Target: a helix-turn-helix transcriptional regulator from Streptococcus hyointestinalis (possibly one domain of it): MGNFLESLSEWIKQTVKAAIKELLDLERAKDGNGLMNIKETCEFLGISTSCFEEHYRYKAGFPKELPAKRWSRYAIIEWLKRQY

Starting antibody Fv, with H: for the heavy chain and L: for the light, each numbered sequentially from its first residue: VH: EVQLVESGAEVKKPGASVKVSCKASGYSFLFSAMHWVRQAPGQRLEWMGWILTLSKETKYSQKFQDRVTITRDTSASTAYMELSSLRSEDTAIYYCARSRLLKLDYFPSKGAFALDYWGQGTLVTVSS VL: QSALTQPASVSGSPGQSITISCTGTSSDIGANGLVSWFQQHPGKAPKLMLYDVSKRPSGVSSRFSGSKSGNTASLTISGLQAEDEADYYCSSLARDLTIVFGGGTKLTVL

Backbone model:
Amino acid sequence: MGNFLESLSEWIKQTVKAAIKELLDLERAKDGNGLMNIKETCEFLGISTSCFEEHYRYKAGFPKELPAKRWSRYAIIEWLKRQY
Amino acid sequence: EVQLVESGAEVKKPGASVKVSCKASGYSFLFSAMHWVRQAPGQRLEWMGWILTLSKETKYSQKFQDRVTITRDTSASTAYMELSSLRSEDTAIYYCARSRLLKLDYFPSKGAFALDYWGQGTLVTVSS
Amino acid sequence: QSALTQPASVSGSPGQSITISCTGTSSDIGANGLVSWFQQHPGKAPKLMLYDVSKRPSGVSSRFSGSKSGNTASLTISGLQAEDEADYYCSSLARDLTIVFGGGTKLTVL
């Protein structure tokens, strides 16, 4: 039997990848023009606003902030895809 | 802010079924699991099962697997637990609780299967 | 699956430290580091105090700490306060992906 923690980690990773793929497909079906404000972006990512400001908002490779403090939902999902 | 709001208290007779709802807000419902945990008066917590909100995959406690069904409605961000063939010993508070599966490499998603937010609980009373 | 084993009760004086044990098997606590601890005050939903054996969620006091050795996890509360008086539960992920709770420990602050 392999290491249980390694098998569990892989199962979680594949489960999250499947969720990201499904969300990407749904966003493409809606033309990909959806925007999120800072609160919506943080809720989507499951992080606090302070965590977002400190670790993500200005990180190289994170989707560019659009006017009026908005982020493309499609770009955020594509970014998530690259993290997994 | 993450919130889990459960449906109101229920009074049931033996042999009936009950369906408790749990409406989630403040997080990405699809990247999570929803668990159901019950607690009879003065008794221990008992885990009943989970559902992965995207795939609908479920896992049930062996004790409840023949009588419990956990479902969800993604458009309503709501999970449901239905318990059938009720008995007096099923009198308990029924909680929903979430765990997150999304992991961002350097921040706080590492608590997979950690039940970090709980509903307020739904009292189900089964009496003859 | 049987409940994880916890002492039925523990007590301590304000300012003291106490430790609550949680013993399982190689199929749960011994299989992984996905052990959580919950505090429950009367009439309230449980609150997550520790996850992944020793990690604290945001807003949980550093007075709460955790450890694991073999099939036994431990919760230590230092600087005991009256508000710490509550029921405490451990939980673990089992190899079959089910969750197992402990039987609970009533902490009394004297």

All structures here are computed, and so is every verdict on binding, which rests on how a structure prediction model rated the interface; nothing has been measured.

Problem 1. The parent sequence is the starting design. L:Gly33, in CDR-L1, makes only marginal contact with target Leu5. Is the mutant L:Gly33Asp predicted to be a worse binder than the parent sequence?

Solution. Yes, it is predicted to bind worse, so the parent sequence stays. The model does not place Asp33 confidently against the target. A likely reason is that a charged side chain finds little to suit it beside a greasy leucine.

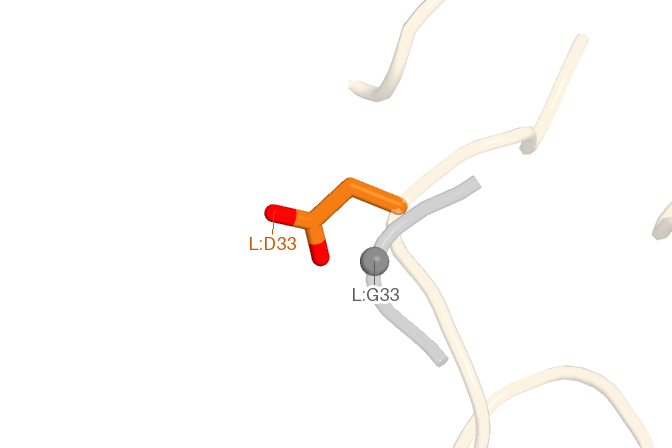
L:Gly33Asp in close-up, old side chain gray and new one orange, with no target residue (these would be blue) near enough to be drawn. Throughout, dashed lines are the polar contacts of just the one model drawn; a bond that most other predictions lack is treated as absent in the text.

Problem 2. Next door in CDR-L1, L:Asn32 packs against target Phe4 and Leu5. Does L:Asn32Gly do anything to predicted binding at all?

Solution. Yes, it is predicted to strengthen it, and Gly32 is carried forward. Glycine itself only grazes Phe4 and Leu5, but L:Leu34 now packs against Leu5. Plausibly, removing a polar side chain lets a greasy neighbor meet a greasy patch.

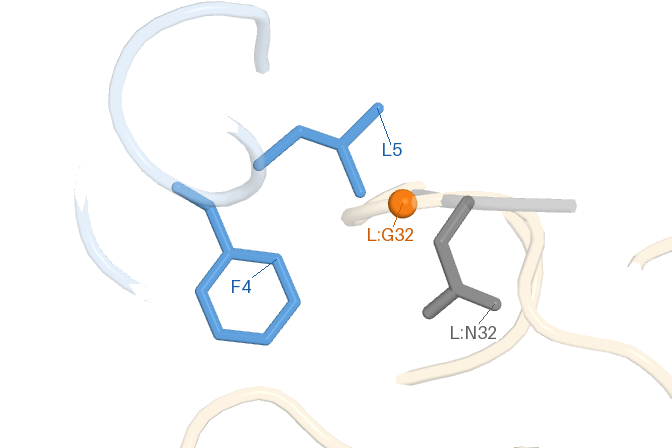
L:Asn32Gly beside target Phe4 and Leu5.

Problem 3. The next mutant has two substitutions. H:Leu54, in CDR-H2, packs against target Ala19 and Glu22; H:Lys103, in CDR-H3, makes a backbone hydrogen bond to target Tyr84. Is the predicted effect of H:Leu54Ile plus H:Lys103Glu on affinity positive, negative, or null?

Solution. Negative, by prediction; neither substitution is kept. Ile54 still packs against Ala19 but loses Glu22, while Glu103 loses the hydrogen bond and merely grazes Tyr84. The lost bond may well matter, but this pair cannot say which substitution does the harm.

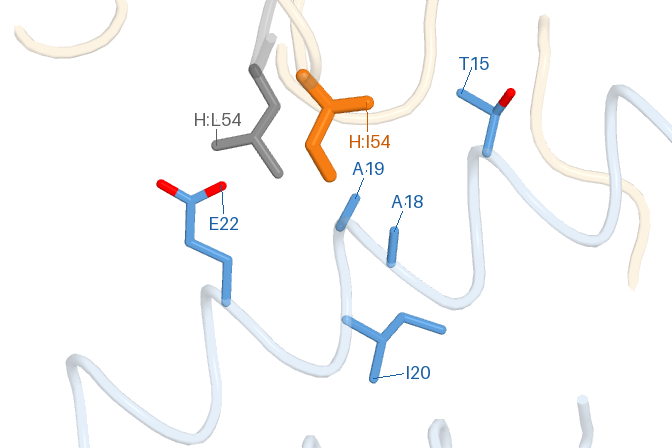
H:Leu54Ile with target Thr15, Ala18, Ala19, Ile20 and Glu22.

Problem 4. H:Ser109, in CDR-H3, has no steady contact with the target. Predict the outcome of H:Ser109Val on complex formation.

Solution. Complex formation is predicted to be essentially unaffected, and the parent sequence stands. Val109 does pack against target Leu8 and Ser9, as a greasy side chain might. In this background, the added contact seems to count for little.

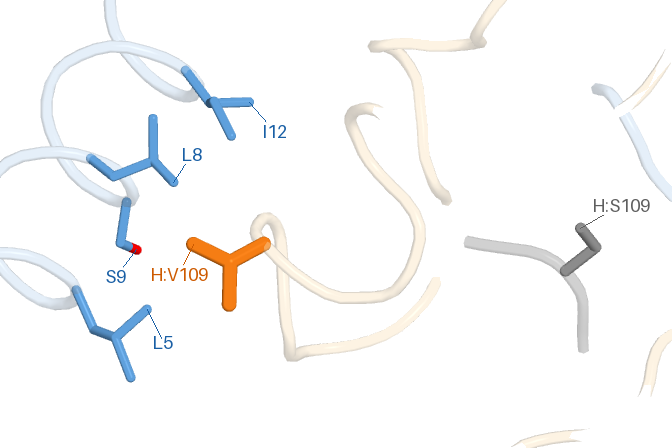
H:Ser109Val near target Leu5, Leu8, Ser9 and Ile12, with the old binder laid onto the new pose.

Problem 5. H:Lys103 comes up again, this time alone, with its backbone hydrogen bond to target Tyr84. Is the mutant H:Lys103Pro predicted to be a worse binder than the parent sequence?

Solution. Yes, it is predicted to bind worse, and Lys103 stays. Pro103 has no confidently modelled placement, and the hydrogen bond is gone. Proline's ring restricts the backbone, which probably spoils a contact that the backbone itself makes.

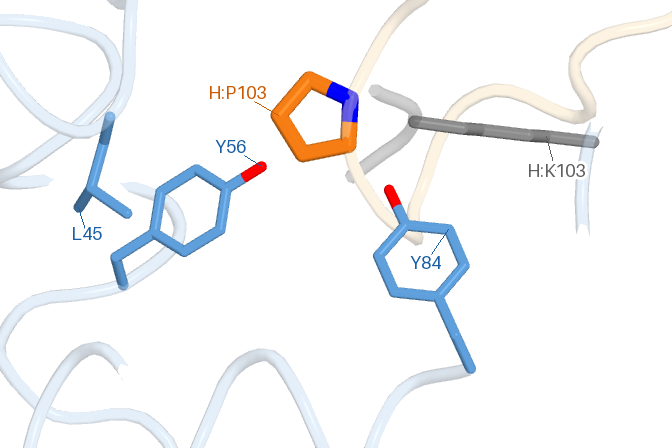
H:Lys103Pro with target Leu45, Tyr56 and Tyr84.

Problem 6. H:Gly26, at the start of CDR-H1, makes a backbone hydrogen bond to target Glu43. Does H:Gly26Arg do anything to predicted binding?

Solution. Yes, it is predicted to strengthen it by a large margin, and Arg26 joins the parent sequence. The contacts explain this only partly. The hydrogen bond disappears, Arg26 sits near the like-charged target Arg73, and H:Ser28, H:Phe31 and H:Leu54 each lose a contact. In return, H:Tyr27 packs against target Met36, Glu40 and Glu43. A positive charge may suit the acidic residues in this area.

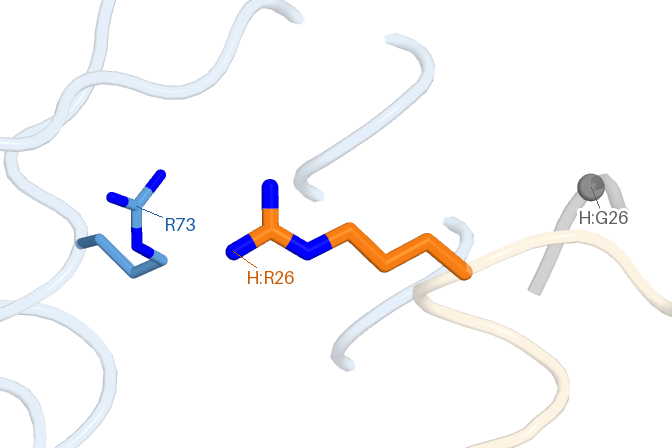
H:Gly26Arg near target Arg73, with the old binder laid onto the new pose.

Problem 7. Two neighbors in CDR-H3 change together. H:Leu101 lightly touches target Ile12, Thr15 and Val16; H:Leu102 packs against Val16, Leu80 and Tyr84. Is the predicted effect of H:Leu101Met plus H:Leu102Met on affinity positive, negative, or null?

Solution. Negative, and by a large margin in the prediction; both leucines stay. Yet the contacts look richer: Met101 packs against Trp11, Ile12 and Thr15, Met102 adds Leu45, and H:Lys103 makes its bond to Tyr84. H:Tyr27 does lose Met36 and Glu40, but the contacts do not account for so large a drop. Methionine's greater flexibility is one possible cost.

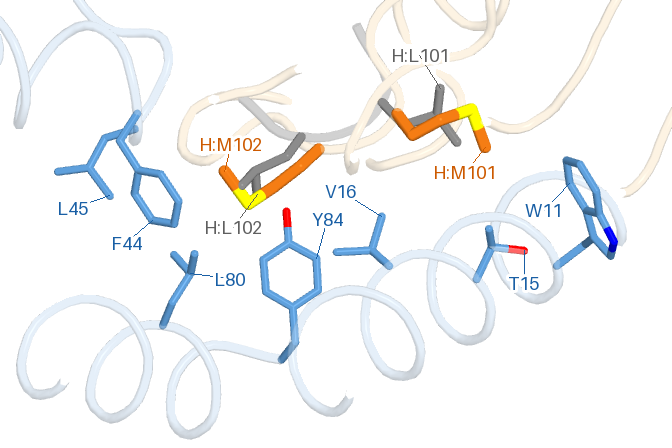
H:Leu101Met and H:Leu102Met among target Trp11, Thr15, Val16, Phe44, Leu45, Leu80 and Tyr84.

Problem 8. Farther along CDR-H3, H:Asp105 just reaches target Ile47, and H:Pro108 has no steady contact. Predict the outcome of H:Asp105Ser plus H:Pro108Ile on complex formation.

Solution. Complex formation is predicted to be strongly disfavored, so both substitutions are dropped. Ser105 only grazes target Tyr56, while Ile108 packs against Ser9. Elsewhere, H:Tyr27, H:Leu30 and H:Phe31 lose contacts with Glu43, Phe44 and Ala19 respectively. Losing a rigid proline may loosen the loop, though the pair leaves the blame unassigned.

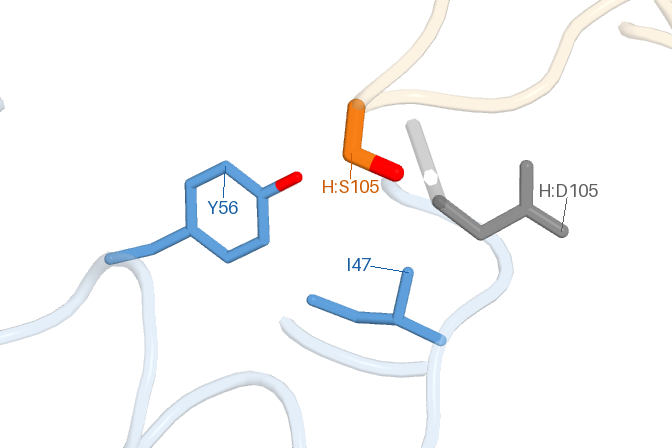
H:Asp105Ser with target Ile47 and Tyr56.

Problem 9. H:Phe31, in CDR-H1, packs against target Val16, Ala19, Ile20, Leu23 and Phe44; H:Leu101 lightly touches Ile12, Thr15 and Val16. Is the mutant H:Phe31Leu plus H:Leu101Asn predicted to be a worse binder than the parent sequence?

Solution. Yes, much worse by prediction, and the parent sequence is unchanged. The whole pose shifts. Leu31 keeps no steady contact, and Asn101 only brushes target Gly46. Leucine is smaller than phenylalanine and has no aromatic ring, so it may fill the greasy pocket poorly, but the polar Asn101 could share the blame.

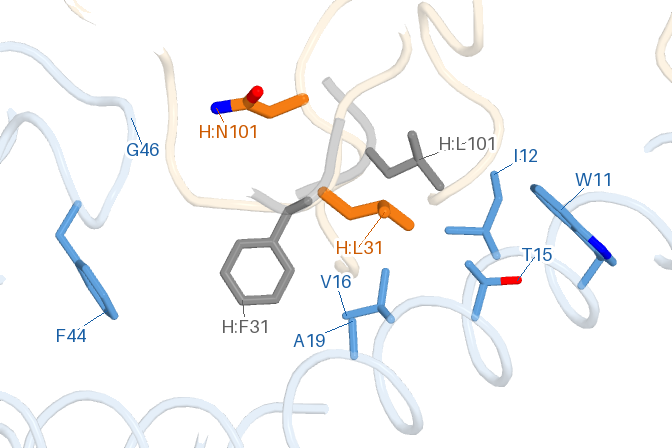
H:Phe31Leu and H:Leu101Asn with target Trp11, Ile12, Thr15, Val16, Ala19, Phe44 and Gly46.

Problem 10. H:Leu101 still lightly touches target Ile12, Thr15 and Val16, and L:Ala31, in CDR-L1, packs against Phe4. Does H:Leu101Val plus L:Ala31Leu do anything to predicted binding?

Solution. Yes, it is predicted to weaken it greatly; neither substitution is kept. The model places neither new side chain with confidence. Valine is shorter than leucine and leucine bulkier than alanine, so either could fit badly, and the pair does not separate them.

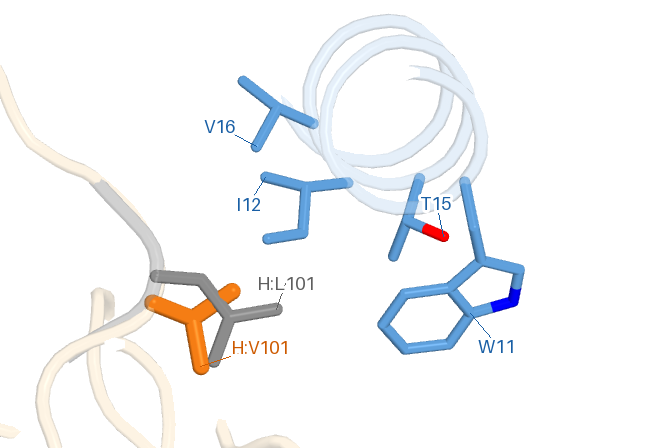
H:Leu101Val with target Trp11, Ile12, Thr15 and Val16.

Problem 11. H:Leu54 packs against target Ala19 and Leu23, and H:Ser109 now lightly touches Ser9 and Ile12. Is the predicted effect of H:Leu54Glu plus H:Ser109Val on affinity positive, negative, or null?

Solution. Positive, by prediction, and both substitutions are carried forward. Glu54 keeps Ala19 but gives up Leu23. Val109 packs against Leu8, Ser9 and Ile12, a greasy side chain on a largely greasy patch, and H:Lys103 makes its backbone bond to Tyr84. Val109 alone was neutral in an earlier background, which hints that Glu54 contributes without proving it.

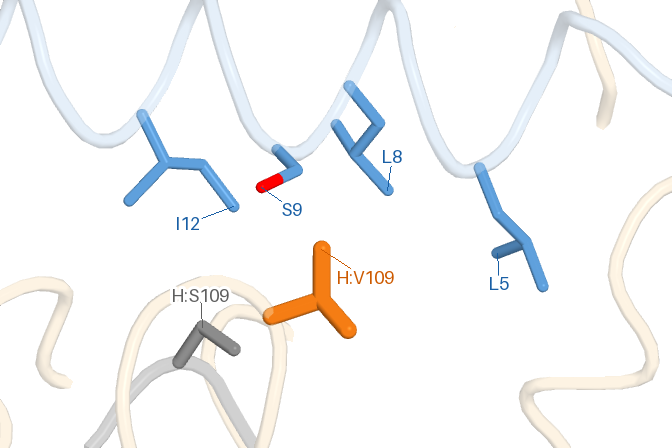
H:Ser109Val with target Leu5, Leu8, Ser9 and Ile12.

Problem 12. H:Ser28, in CDR-H1, only grazes target Glu43, while H:Leu52, in CDR-H2, packs against Trp11. Predict the outcome of H:Ser28Arg plus H:Leu52Val on complex formation.

Solution. Complex formation is predicted to be strongly disfavored, and the parent sequence stays. On paper, both residues gain: Arg28 packs against Phe44, and Val52 touches Thr15 as well as Trp11. However, H:Arg26 now lies near the like-charged target Lys39. Crowding a second positive charge close to Arg26 may be costly, though Val52 could also contribute.

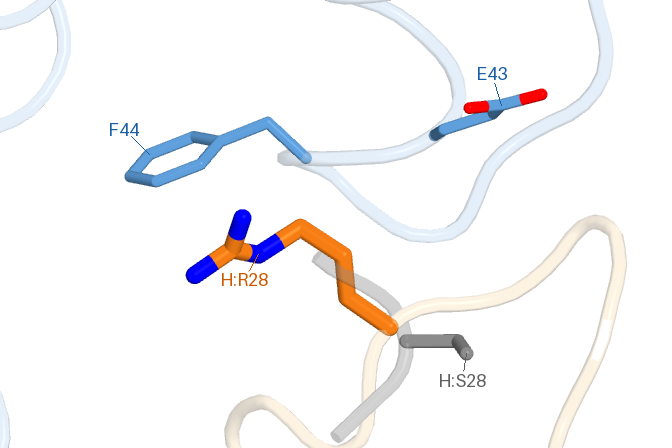
H:Ser28Arg with target Glu43 and Phe44.

Problem 13. H:Leu102 packs against target Val16, Ile20, Leu80 and Tyr84; L:Leu97, in CDR-L3, packs against Phe4. Is the mutant H:Leu102Met plus L:Leu97Trp predicted to be a worse binder than the parent sequence?

Solution. Yes, far worse by prediction, so both leucines remain. Met102 trades Ile20 for Leu45, and Trp97 reaches Phe4, Leu8 and Trp11. H:Val109 loses Ile12 and L:Arg95 loses Phe4, but the contacts as a whole do not explain the size of the fall.

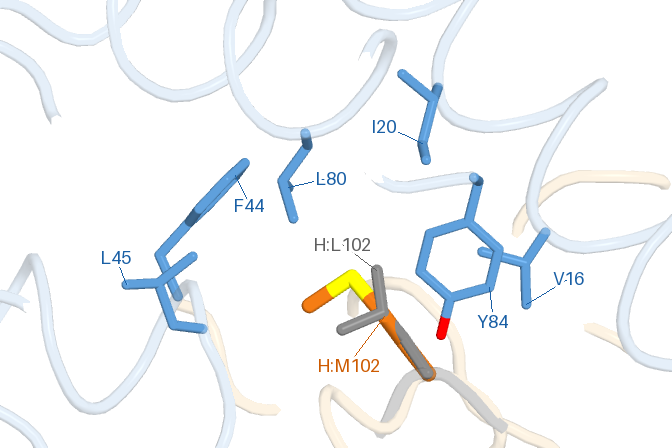
H:Leu102Met with target Val16, Ile20, Phe44, Leu45, Leu80 and Tyr84.

Problem 14. H:Phe31 packs against target Ala19, Ile20, Leu23, Phe44 and Leu80. Does H:Phe31Asp, on its own, do anything to predicted binding?

Solution. Yes, it is predicted to weaken it greatly, and Phe31 stays. Asp31 has no confident placement at the interface. The likely reason is simple: a small, charged side chain cannot replace a large aromatic one among greasy residues.

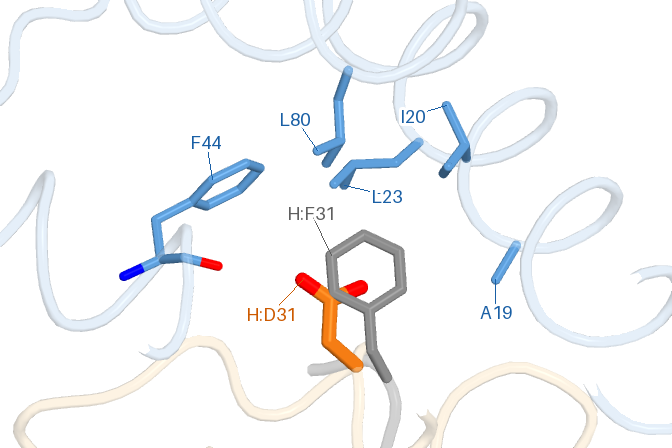
H:Phe31Asp near target Ala19, Ile20, Leu23, Phe44 and Leu80, with the mutant laid onto the earlier design's pose.

Problem 15. H:Lys103 again holds its backbone hydrogen bond to target Tyr84. Is the predicted effect of H:Lys103Val on affinity positive, negative, or null?

Solution. Negative, by prediction, and Lys103 is retained. Val103 only brushes Tyr84, without the hydrogen bond. H:Arg100 also loses a hydrogen bond to the backbone of Phe44, and H:Val109 loses Ile12. Losing polar contacts probably costs more than a greasy side chain returns here.

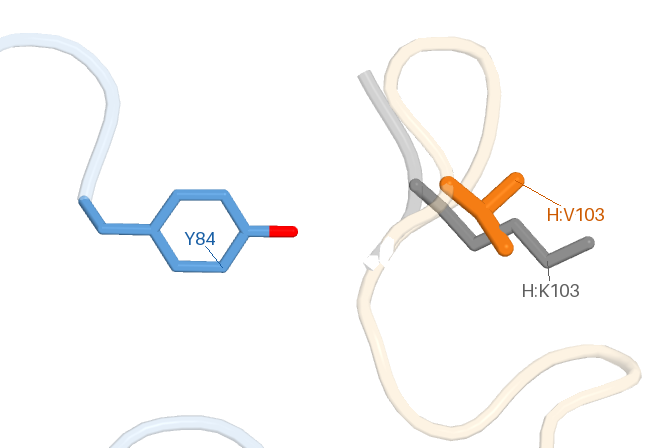
H:Lys103Val with target Tyr84.

Problem 16. H:Ser28 still only grazes target Glu43, and H:Lys103 makes its backbone bond to Tyr84. Predict the outcome of H:Ser28Thr plus H:Lys103Phe on complex formation.

Solution. Complex formation is predicted to be favored, and both substitutions are carried forward. Thr28 packs against Phe44 and its side chain hydrogen-bonds to that residue's backbone; threonine is both polar and slightly greasy, which may suit this spot. Phe103 keeps the bond to Tyr84. H:Arg26 now packs against Glu43, and H:Leu30 against Glu22 and Leu23, while H:Tyr27 gives up Met36, Glu40 and Glu43. The two substitutions share the credit.

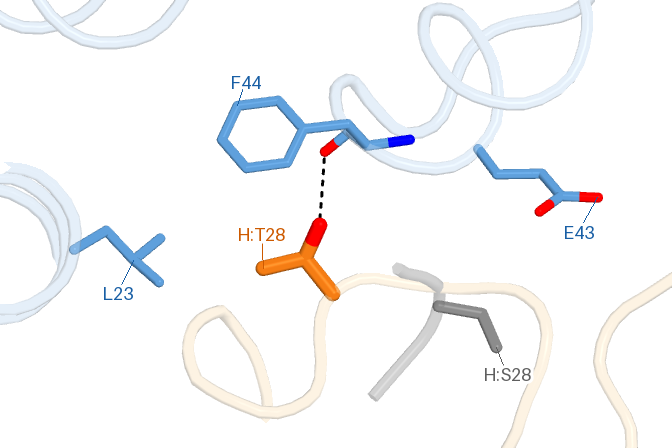
H:Ser28Thr with target Leu23, Glu43 and Phe44.

The last parent sequence is the best design overall, predicted to bind far better than the starting one. It carries L:Asn32Gly, H:Gly26Arg, H:Leu54Glu, H:Ser109Val, H:Ser28Thr and H:Lys103Phe: VH: EVQLVESGAEVKKPGASVKVSCKASRYTFLFSAMHWVRQAPGQRLEWMGWILTESKETKYSQKFQDRVTITRDTSASTAYMELSSLRSEDTAIYYCARSRLLFLDYFPVKGAFALDYWGQGTLVTVSS VL: QSALTQPASVSGSPGQSITISCTGTSSDIGAGGLVSWFQQHPGKAPKLMLYDVSKRPSGVSSRFSGSKSGNTASLTISGLQAEDEADYYCSSLARDLTIVFGGGTKLTVL

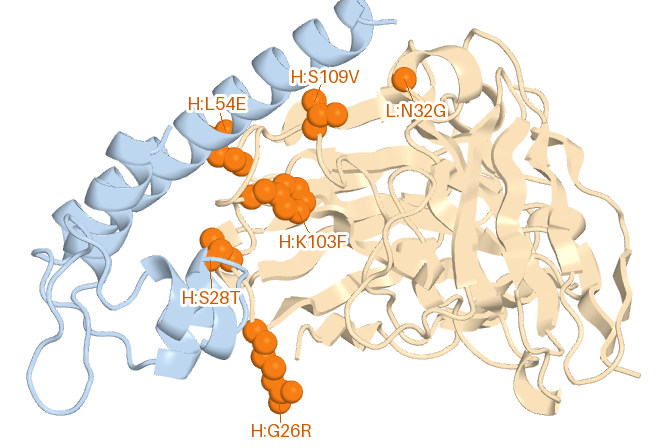
The whole final complex, target pale blue and binder pale orange, with the side chains that differ from the start as orange spheres.

What does this target want from a binder? The predictions favor a large aromatic residue at H:31, set among target Ala19, Ile20, Leu23, Phe44 and Leu80; aspartate alone there is very costly, and leucine fails in company. They favor leucine at H:101 and H:102, where every substitution tried falls badly, though always alongside another change. At H:26, arginine near Glu43 brings a large predicted gain. At H:28, small, polar threonine fares well and arginine poorly, each in a pair.

At H:103, what seems to matter is keeping the backbone bond to Tyr84: proline and valine lose it and do worse, as does glutamate in a pair, while phenylalanine keeps it. That bond is not sufficient, since the double methionine mutant has it and still falls. Valine at H:109 is tolerated, and glutamate at H:54 is promising but unproven alone. On the light chain, glycine is favored at L:32 and L:33, near Phe4 and Leu5, and aspartate at L:33 is best avoided. Above all, more contacts do not guarantee better predicted binding.